# Nanobody swaps against RlpA

The target is the probable endolytic peptidoglycan transglycosylase RlpA from Bacteroidota.

Target sequence: MKKFLYLFVTIIVFTSCGKYVTKTGKASYYSDNLRGNKTANGERYQPSEYTAAHKKLPFNTTVKVTNLNNNKTVTVRINDRGPYVSGRIIDLSKAAAKELGMLNSGVVNVKIKYKRKNQ

Starting nanobody (VHH), numbered sequentially along the chain: QVQLVESGGGVVQAGGSLRLSCAASGSGFTILAMAWYRQAPGNVRRLVAAIDVSDGTTNYEDSVRGRFTISRDNAENTVSLQMNSLKPEDTAIYYCNVLALDLRDGGVFKSWGQGTQVTVSS

Predicted complex (target, then binder):
């Protein structure tokens, strides 16, 4: 009798309300040259905003970016496309890159984490 | 800054072919990637094809894969788009684009051509 009760309590239910995805690659950041230029979603680039470019993520997806060299993090919103450069996975606004401590390096290894949207 | 000059657009019958070309010039930068985007009326610019300058890796929009070919001449900083088996839904303004490293501030920037019209008639 008691043995069956222990088995019942160990049932783990996984619900797929949302799944996080983690990817690694290289990041760079936008030159001040881009201030006021339209991004792929039609917004104007503001260096002070926390935005980024990604090849395929839906616009307005929020992404947590970790600089793997110093473990600093920032959260950005996707409003642009690219970079179409091998090994690069995200281009950051100036403010996001500054918060990540990457302005002196230019290009850093990052981890990005985001919630997968239902297809 | 980067100057981009596109050519090769025009009007073509469905099933036909066109070749777009774009030449980049200027100083103060290193080109990292070259690409073609297109914009149909009422839509945002969307990637058509891109090529990495250093290793030649290509990226294509699904609807053009197998029909369009991006290629590049490193010596001339010229990117081309061979468009075969054209369909009416390929009608758009096609824009040349470069992603470049700004040698003064260490960031990246994009630069765009003026665009060239491609019209595919039924």
């Amino acid at each position: 009798m008691k043995k069956f009760l222990y088995l019942f309590v160990t049932i783990i239910v996984f619900t797929s309300c949302g799944k996080y995805v983690t990817k690694t690659g290289k990041a760079s950041y936008y030159s001040d040259n881009l201030r006021g230029n339209k991004t792929a979603n039609g917004e104007r680039y503001q260096p002070s905003e926390y935005t980024a470019a990604h090849k395929k993520l839906p616009f307005n997806t929020t992404v947590k970016v970790t600089n793997l060299n110093n473990n600093k993090t920032v959260t950005v919103r996707i409003n642009d496309r690219g970079p179409y450069v091998s090994g690069r996975i995200i281009d950051l606004s100036k403010a996001a890159a500054k918060e990540l401590g990457m302005l002196n390096s230019g290009v850093v290894n990052v981890k990005i984490k985001y919630k997968r949207k239902n297809q | 800054q980067v100057q981009l000059v596109e050519s090769g657009g025009g009007v073509v019958q469905a099933g036909g072919s066109l070749r777009l070309s774009c030449a980049a010039s200027g100083s103060g930068f290193t080109i990292l990637a070259m690409a073609w985007y297109r914009q149909a009326p009422g839509n945002v610019r969307r990637l058509v094809a891109a090529i990495d300058v250093s290793d030649g890796t290509t990226n294509y929009e699904d609807s053009v894969r197998g029909r369009f070919t991006i290629s590049r001449d490193n010596a001339e900083n010229t990117v081309s788009l061979q468009m075969n088996s054209l369909k009416p839904e390929d009608t758009a303004i096609y824009y040349c684009n470069v992603l470049a490293l700004d040698l003064r501030d260490g960031g990246v920037f994009k630069s765009w051509g003026q665009g060239t019209q491609v019209t595919v008639s039924s």

All structures and binding effects here are computed estimates that still need testing by experiment.

## 1. p.Asp105Gly

Mutant: p.Asp105Gly in CDR3; predicted classification: strongly affinity-reducing. In the starting design, which is the incumbent, binder Asp105 rests against target Ser31 and hydrogen-bonds to it and to the backbone of Asp32, while its own backbone bonds to target Tyr29. With glycine, no reliable complex is predicted. Removing the side chain probably costs polar contacts and loosens the loop.

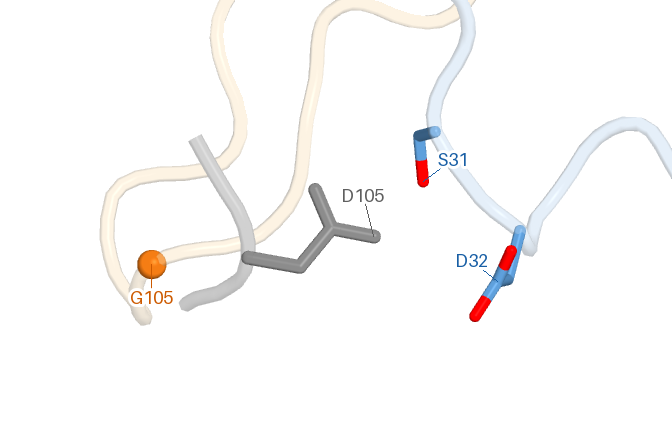
The p.Asp105Gly swap overlaid on the incumbent's pose, with the old side chain gray, the new residue orange and target Ser31 and Asp32 blue. Dashes in these pictures mark polar contacts in a single prediction; the text goes by what most predictions agree on, which may be fewer bonds.

## 2. p.Gly107Ser and p.Phe109Tyr

For RlpA binding, p.Gly107Ser with p.Phe109Tyr is predicted to be highly unfavorable. In the incumbent's CDR3, Gly107 grazes target Tyr29, Tyr30 and Ser31, and Phe109 makes a hydrophobic contact with target Leu34. Both swaps add a hydroxyl, but the mutant cannot be placed with confidence, and their effects cannot be separated.

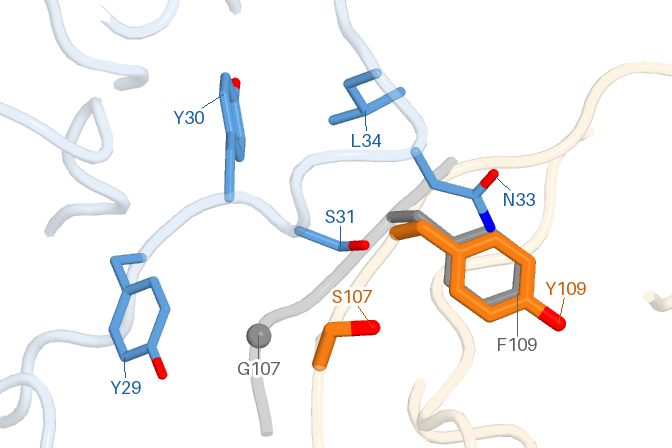
The p.Gly107Ser and p.Phe109Tyr swaps overlaid on the incumbent's pose, near target Tyr29, Ser31 and Leu34.

## 3. p.Gly107Lys and p.Val108Leu

Taken together, p.Gly107Lys and p.Val108Leu appear to strongly disfavor predicted binding. Binder Val108 pairs its backbone with those of target Tyr29 and Ser31 and leans on Tyr30. The mutant has no dependable pose. Extra bulk may disturb this close backbone pairing, though either swap could be responsible.

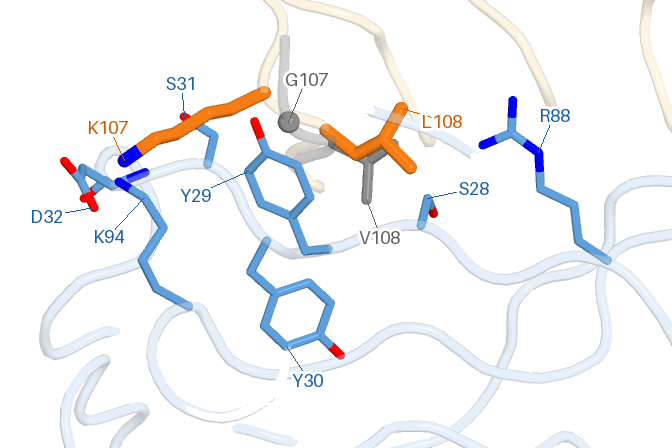
The p.Gly107Lys and p.Val108Leu swaps overlaid on the incumbent's pose, near target Tyr29, Tyr30 and Ser31.

## 4. p.Asp52Val

Against the incumbent, the p.Asp52Val mutant loses heavily on predicted affinity. Asp52, in CDR2, hydrogen-bonds to both the side chain and the backbone of target Ser86. A valine side chain can make neither bond, which plausibly explains why no convincing complex emerges.

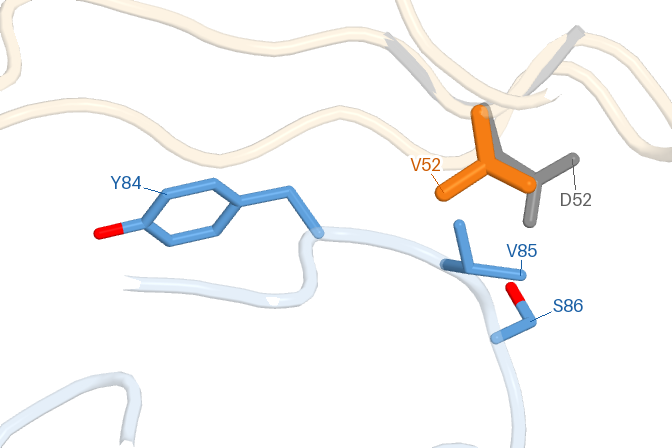
The p.Asp52Val swap overlaid on the incumbent's pose, beside target Tyr84, Val85 and Ser86.

## 5. p.Gly107Pro

Mutant: p.Gly107Pro; predicted classification: strongly affinity-reducing. Binder Gly107 only brushes the target, yet proline here leaves the binding mode uncertain. Its ring restricts the backbone, and may force a shape that keeps neighboring Val108 from pairing with the target.

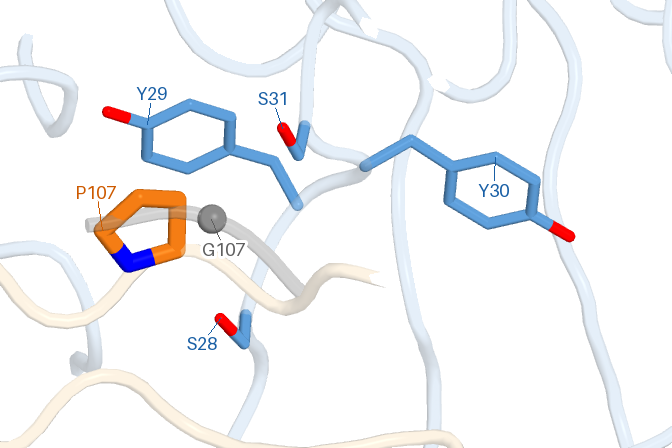
The p.Gly107Pro swap with target Ser28, Tyr29, Tyr30 and Ser31.

## 6. p.Ala33Phe and p.Lys110Leu

For this target, p.Ala33Phe with p.Lys110Leu is computed to be highly unfavorable. Ala33, in CDR1, lies at the edge of target Tyr84 and Val85. Lys110, in CDR3, forms a salt bridge with target Asp80 and a hydrogen bond to the Arg81 backbone. No trustworthy pose results, perhaps because leucine lacks the charge, because phenylalanine is too large, or both.

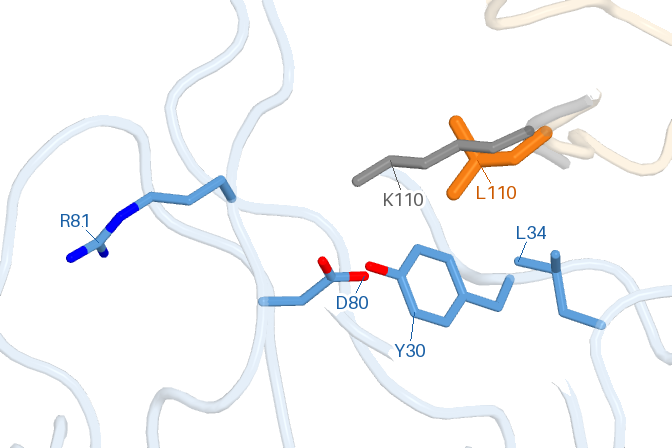
The p.Lys110Leu swap overlaid on the incumbent's pose, near target Tyr30, Asp80 and Arg81.

## 7. p.Val108Ile

Taken on its own, p.Val108Ile appears to disfavor predicted binding. Isoleucine keeps the backbone bonds to target Tyr29 and Ser31, still sits against Tyr30, and also reaches Asp91. Elsewhere, binder Thr57 loses its hydrogen bond to target Ser86, and binder Asn59 and Leu99 lose their packing against target Tyr84 and Pro83, respectively. The extra methyl group may shift the nanobody enough to outweigh the local gain.

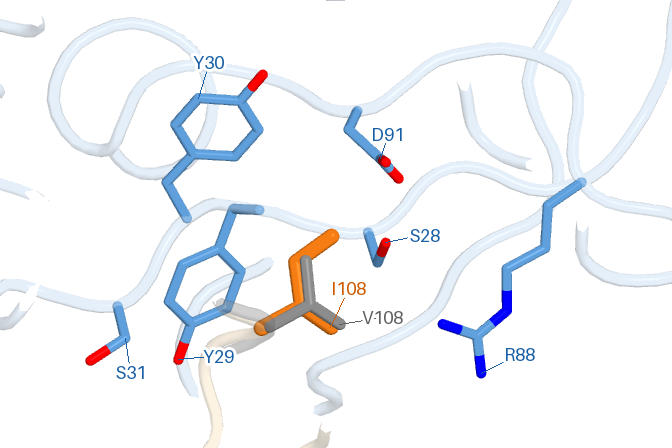
The p.Val108Ile swap with target Tyr29, Tyr30, Ser31 and Asp91.

## 8. p.Asp105Glu

Against the incumbent, the p.Asp105Glu mutant wins on predicted affinity and is carried forward. Glutamate gives up the aspartate's hydrogen bonds and only skims target Ser31 and Asn33, but the close approach to negatively charged target Asp32 is also gone. Binder Ala33, Tyr37 and Val44 gain packing against target Tyr84, Arg81 and Asn41, respectively, while binder Thr57 loses its bond to target Ser86. The longer side chain may ease charge repulsion without making the loop as flexible as glycine does.

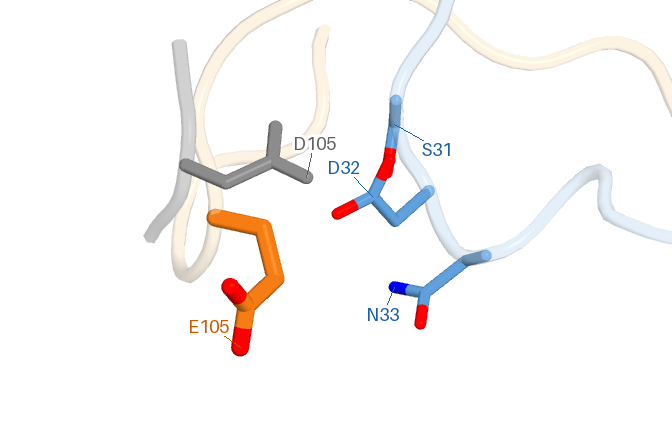
The p.Asp105Glu swap with target Ser31, Asp32 and Asn33.

## 9. p.Asp102Asn

Mutant: p.Asp102Asn in CDR3; predicted classification: affinity-reducing. In the new incumbent, Asp102 hydrogen-bonds to target Ser31 and Asn33 and fits against Ser31. Asparagine retains only the Ser31 bond, suggesting that a carboxylate is the better acceptor for this polar patch. A like-charge approach between binder Arg45 and target Lys38 also disappears, evidently without compensating.

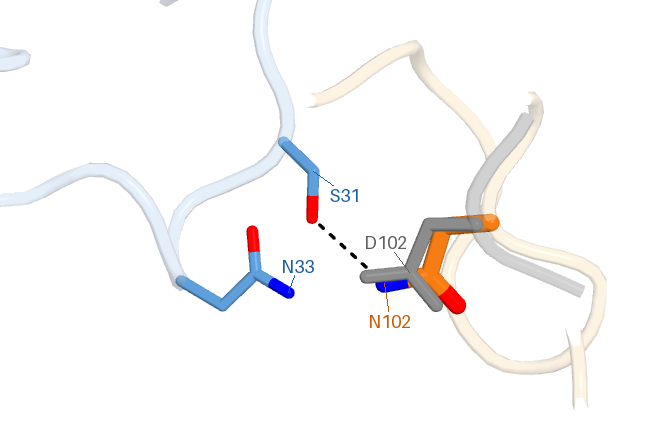
The p.Asp102Asn swap with target Ser31 and Asn33.

## 10. p.Gly107Ser

For RlpA binding, p.Gly107Ser alone is predicted to be highly unfavorable. The incumbent's Gly107 has only marginal contact with target Tyr29 and Ser31, and the serine mutant has no credible placement. The contacts do not explain so large a loss.

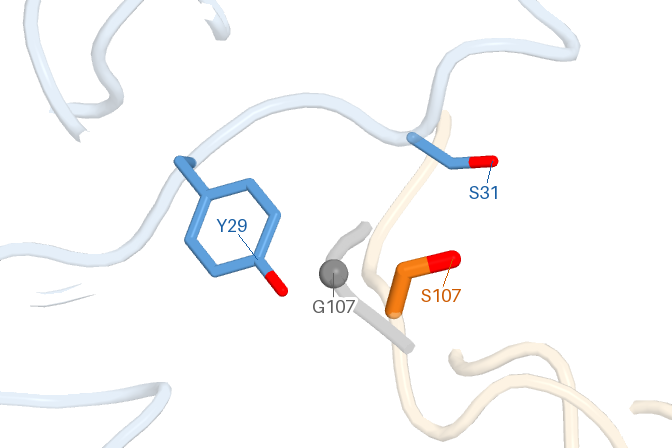
The p.Gly107Ser swap overlaid on the incumbent's pose, beside target Tyr29 and Ser31.

## 11. p.Ser54Lys and p.Gly107Ser

Taken together, p.Ser54Lys and p.Gly107Ser appear to strongly disfavor modelled binding. Position 54, in CDR2, makes no lasting target contact as either residue. Binder Ser107 settles against target Tyr29 and Ser31, but binder Asp102 loses its hold on target Ser31 and Asn33. In this setting, serine may gain its contacts at the expense of Asp102.

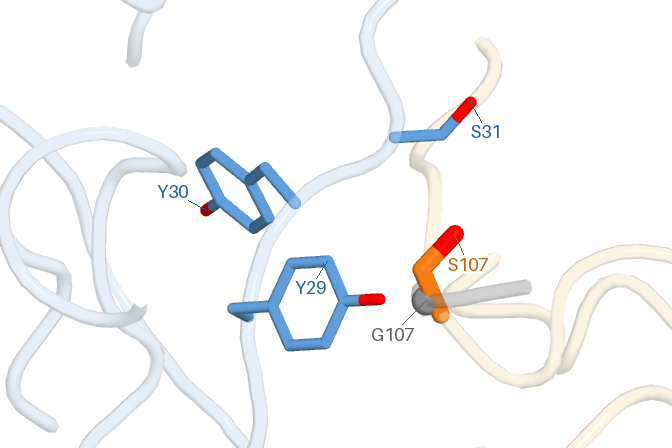
The p.Gly107Ser swap with target Tyr29, Tyr30 and Ser31.

## 12. p.Glu105Lys and p.Lys110Tyr

Against the incumbent, the mutant with p.Glu105Lys and p.Lys110Tyr loses heavily on predicted affinity. Besides engaging target Asp80 and Arg81, the incumbent's Lys110 now lies along target Tyr30 and hydrogen-bonds to it. Tyrosine cannot supply the salt bridge, and the other swap reverses a charge near target Ser31 and Asn33. Either could account for the unresolved pose.

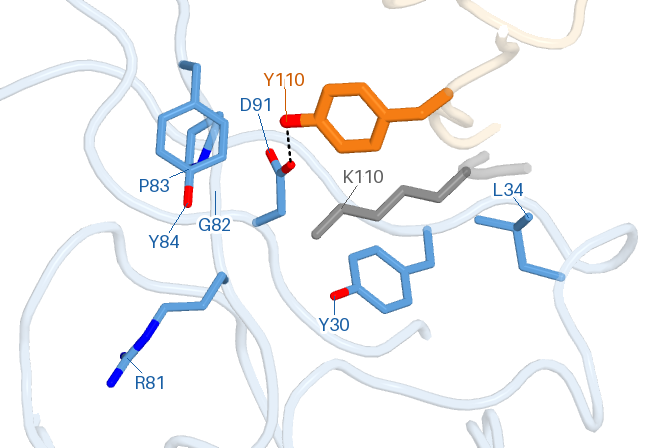
The p.Lys110Tyr swap with target Tyr30, Arg81, Pro83 and Asp91.

## 13. p.Ala50Gln and p.Lys110Arg

Mutant: p.Ala50Gln with p.Lys110Arg; predicted classification: strongly affinity-reducing. Ala50, in CDR2, sits against target Tyr84, where glutamine may lack room. Arginine preserves the charge at binder position 110, but its broader tip may fit poorly by target Asp80. No reliable complex is predicted, and neither swap can be singled out.

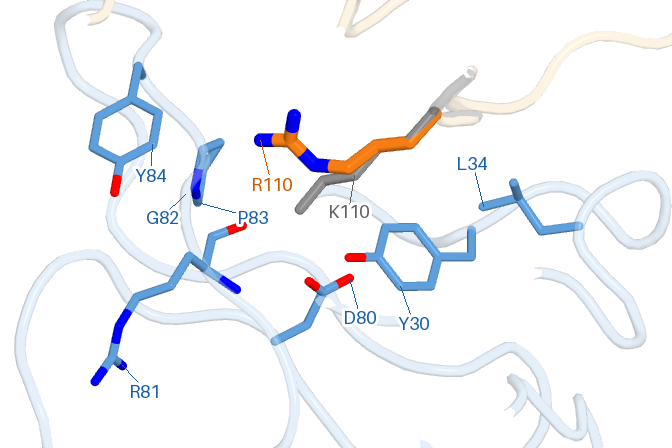
The p.Lys110Arg swap overlaid on the incumbent's pose, near target Tyr30, Asp80 and Arg81.

## 14. p.Asp52Glu and p.Lys110His

For this target, p.Asp52Glu with p.Lys110His is computed to be highly unfavorable. Glutamate may overreach the bonds that binder Asp52 makes to target Ser86. Histidine, shorter than lysine and mostly neutral, is a less likely partner for target Asp80. With both changed and the pose uncertain, these remain conjectures.

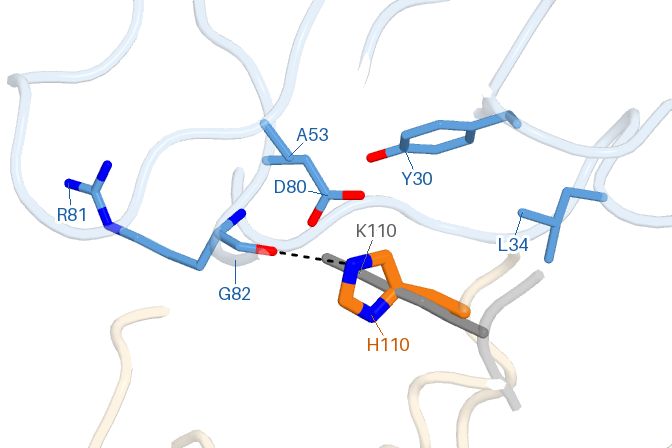
The p.Lys110His swap with target Tyr30, Leu34, Asp80 and Arg81.

## 15. p.Leu99Tyr and p.Gly107Ser

Taken together, p.Leu99Tyr and p.Gly107Ser appear to favor predicted binding, and both join the incumbent. Leu99, in CDR3, contacts only target Pro83. Tyrosine packs against target Pro83, Val85 and Asp91 and hydrogen-bonds to Ser28 and Asp91, so its ring and hydroxyl seem to suit this partly polar surface. Binder Ser107 rests on target Tyr29 and Ser31.

Binder Asp52 and Val108 gain packing against target Val85 and Ser28, respectively, while the contacts gained by binder Ala33, Tyr37 and Val44 in mutant 8 disappear. This design differs from mutant 10 only by Tyr99, so tyrosine accounts for the reversal. Whether Ser107 helps beside it or is merely tolerated is untested.

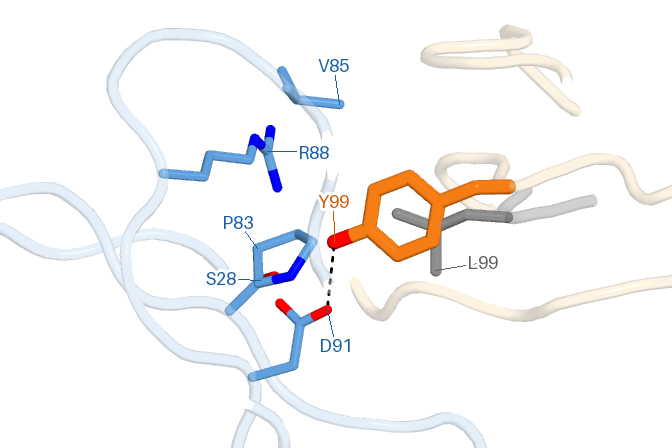
The p.Leu99Tyr swap with target Ser28, Pro83, Val85 and Asp91.

## 16. p.Thr57Ile

Against the incumbent, the p.Thr57Ile mutant roughly ties on predicted affinity and is not kept. Threonine and isoleucine at this CDR2 position both scarcely reach target Ser86. The hydrogen bond that Thr57 makes in the starting design is already absent, so losing the hydroxyl probably costs little.

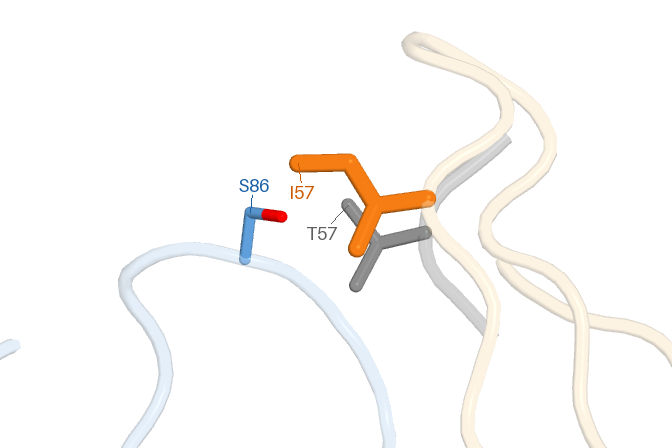
The p.Thr57Ile swap with target Ser86.

## 17. p.Tyr99Trp

Mutant: p.Tyr99Trp; predicted classification: strongly affinity-reducing. Tryptophan lacks the hydroxyl that binder Tyr99 offers target Ser28 and Asp91, and its larger ring system may not fit beside target Pro83 and Val85. No dependable pose is found, suggesting that an aromatic side chain alone is not enough.

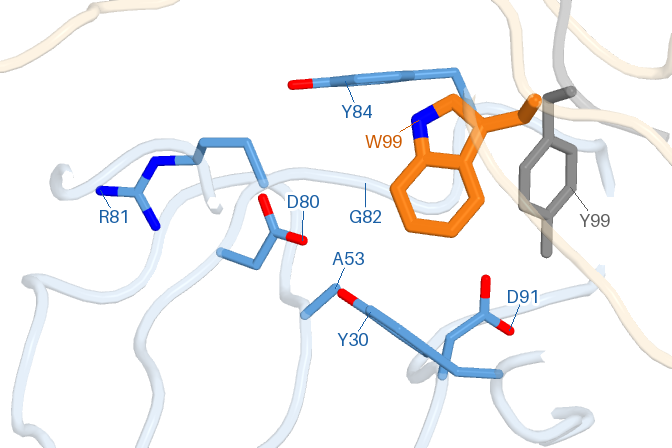
The p.Tyr99Trp swap with target Tyr30, Asp80, Tyr84 and Asp91.

## What RlpA wants from a binder

The best design is mutant 15, which carries p.Leu99Tyr, p.Asp105Glu and p.Gly107Ser. It is predicted to bind far better than the starting nanobody, with a confidently modelled interface.

Final sequence: QVQLVESGGGVVQAGGSLRLSCAASGSGFTILAMAWYRQAPGNVRRLVAAIDVSDGTTNYEDSVRGRFTISRDNAENTVSLQMNSLKPEDTAIYYCNVYALDLREGSVFKSWGQGTQVTVSS

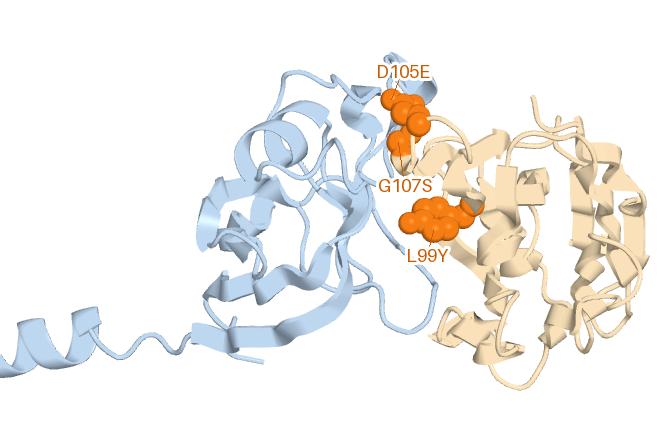
The whole final complex, with the target pale blue, the binder pale orange and the side chains changed by p.Leu99Tyr, p.Asp105Glu and p.Gly107Ser as orange spheres.

The predictions favor a binder that holds two stretches of the target. Along target Ser28 to Leu34, binder Val108 supplies backbone pairing, flanked by a small residue at 107 and hydrophobic Phe109. Nearby in CDR3, aspartate is preferred to asparagine at 102. Glutamate does best at 105, and in the final model it hydrogen-bonds to target Ser31.

Along target Asp80 to Ser86, binder Lys110 supplies the salt bridge. Framework Leu47 and CDR2 Ala50 and Asn59 lie against target Tyr84, while binder Asp52 and Asp55 hydrogen-bond to target Ser86. Binder Tyr99 links the two stretches and reaches target Asp91, combining ring packing with hydrogen bonds. Binder position 57 accepts threonine or isoleucine.

In the binder, the predictions argue against valine at 52, tryptophan at 99, glycine at 105, proline at 107 and extra bulk at 108. Serine at 107 fares well only alongside Tyr99. Every mutant that replaces Lys110 fares much worse, so keeping it is prudent, although each of those mutants also carries a second swap.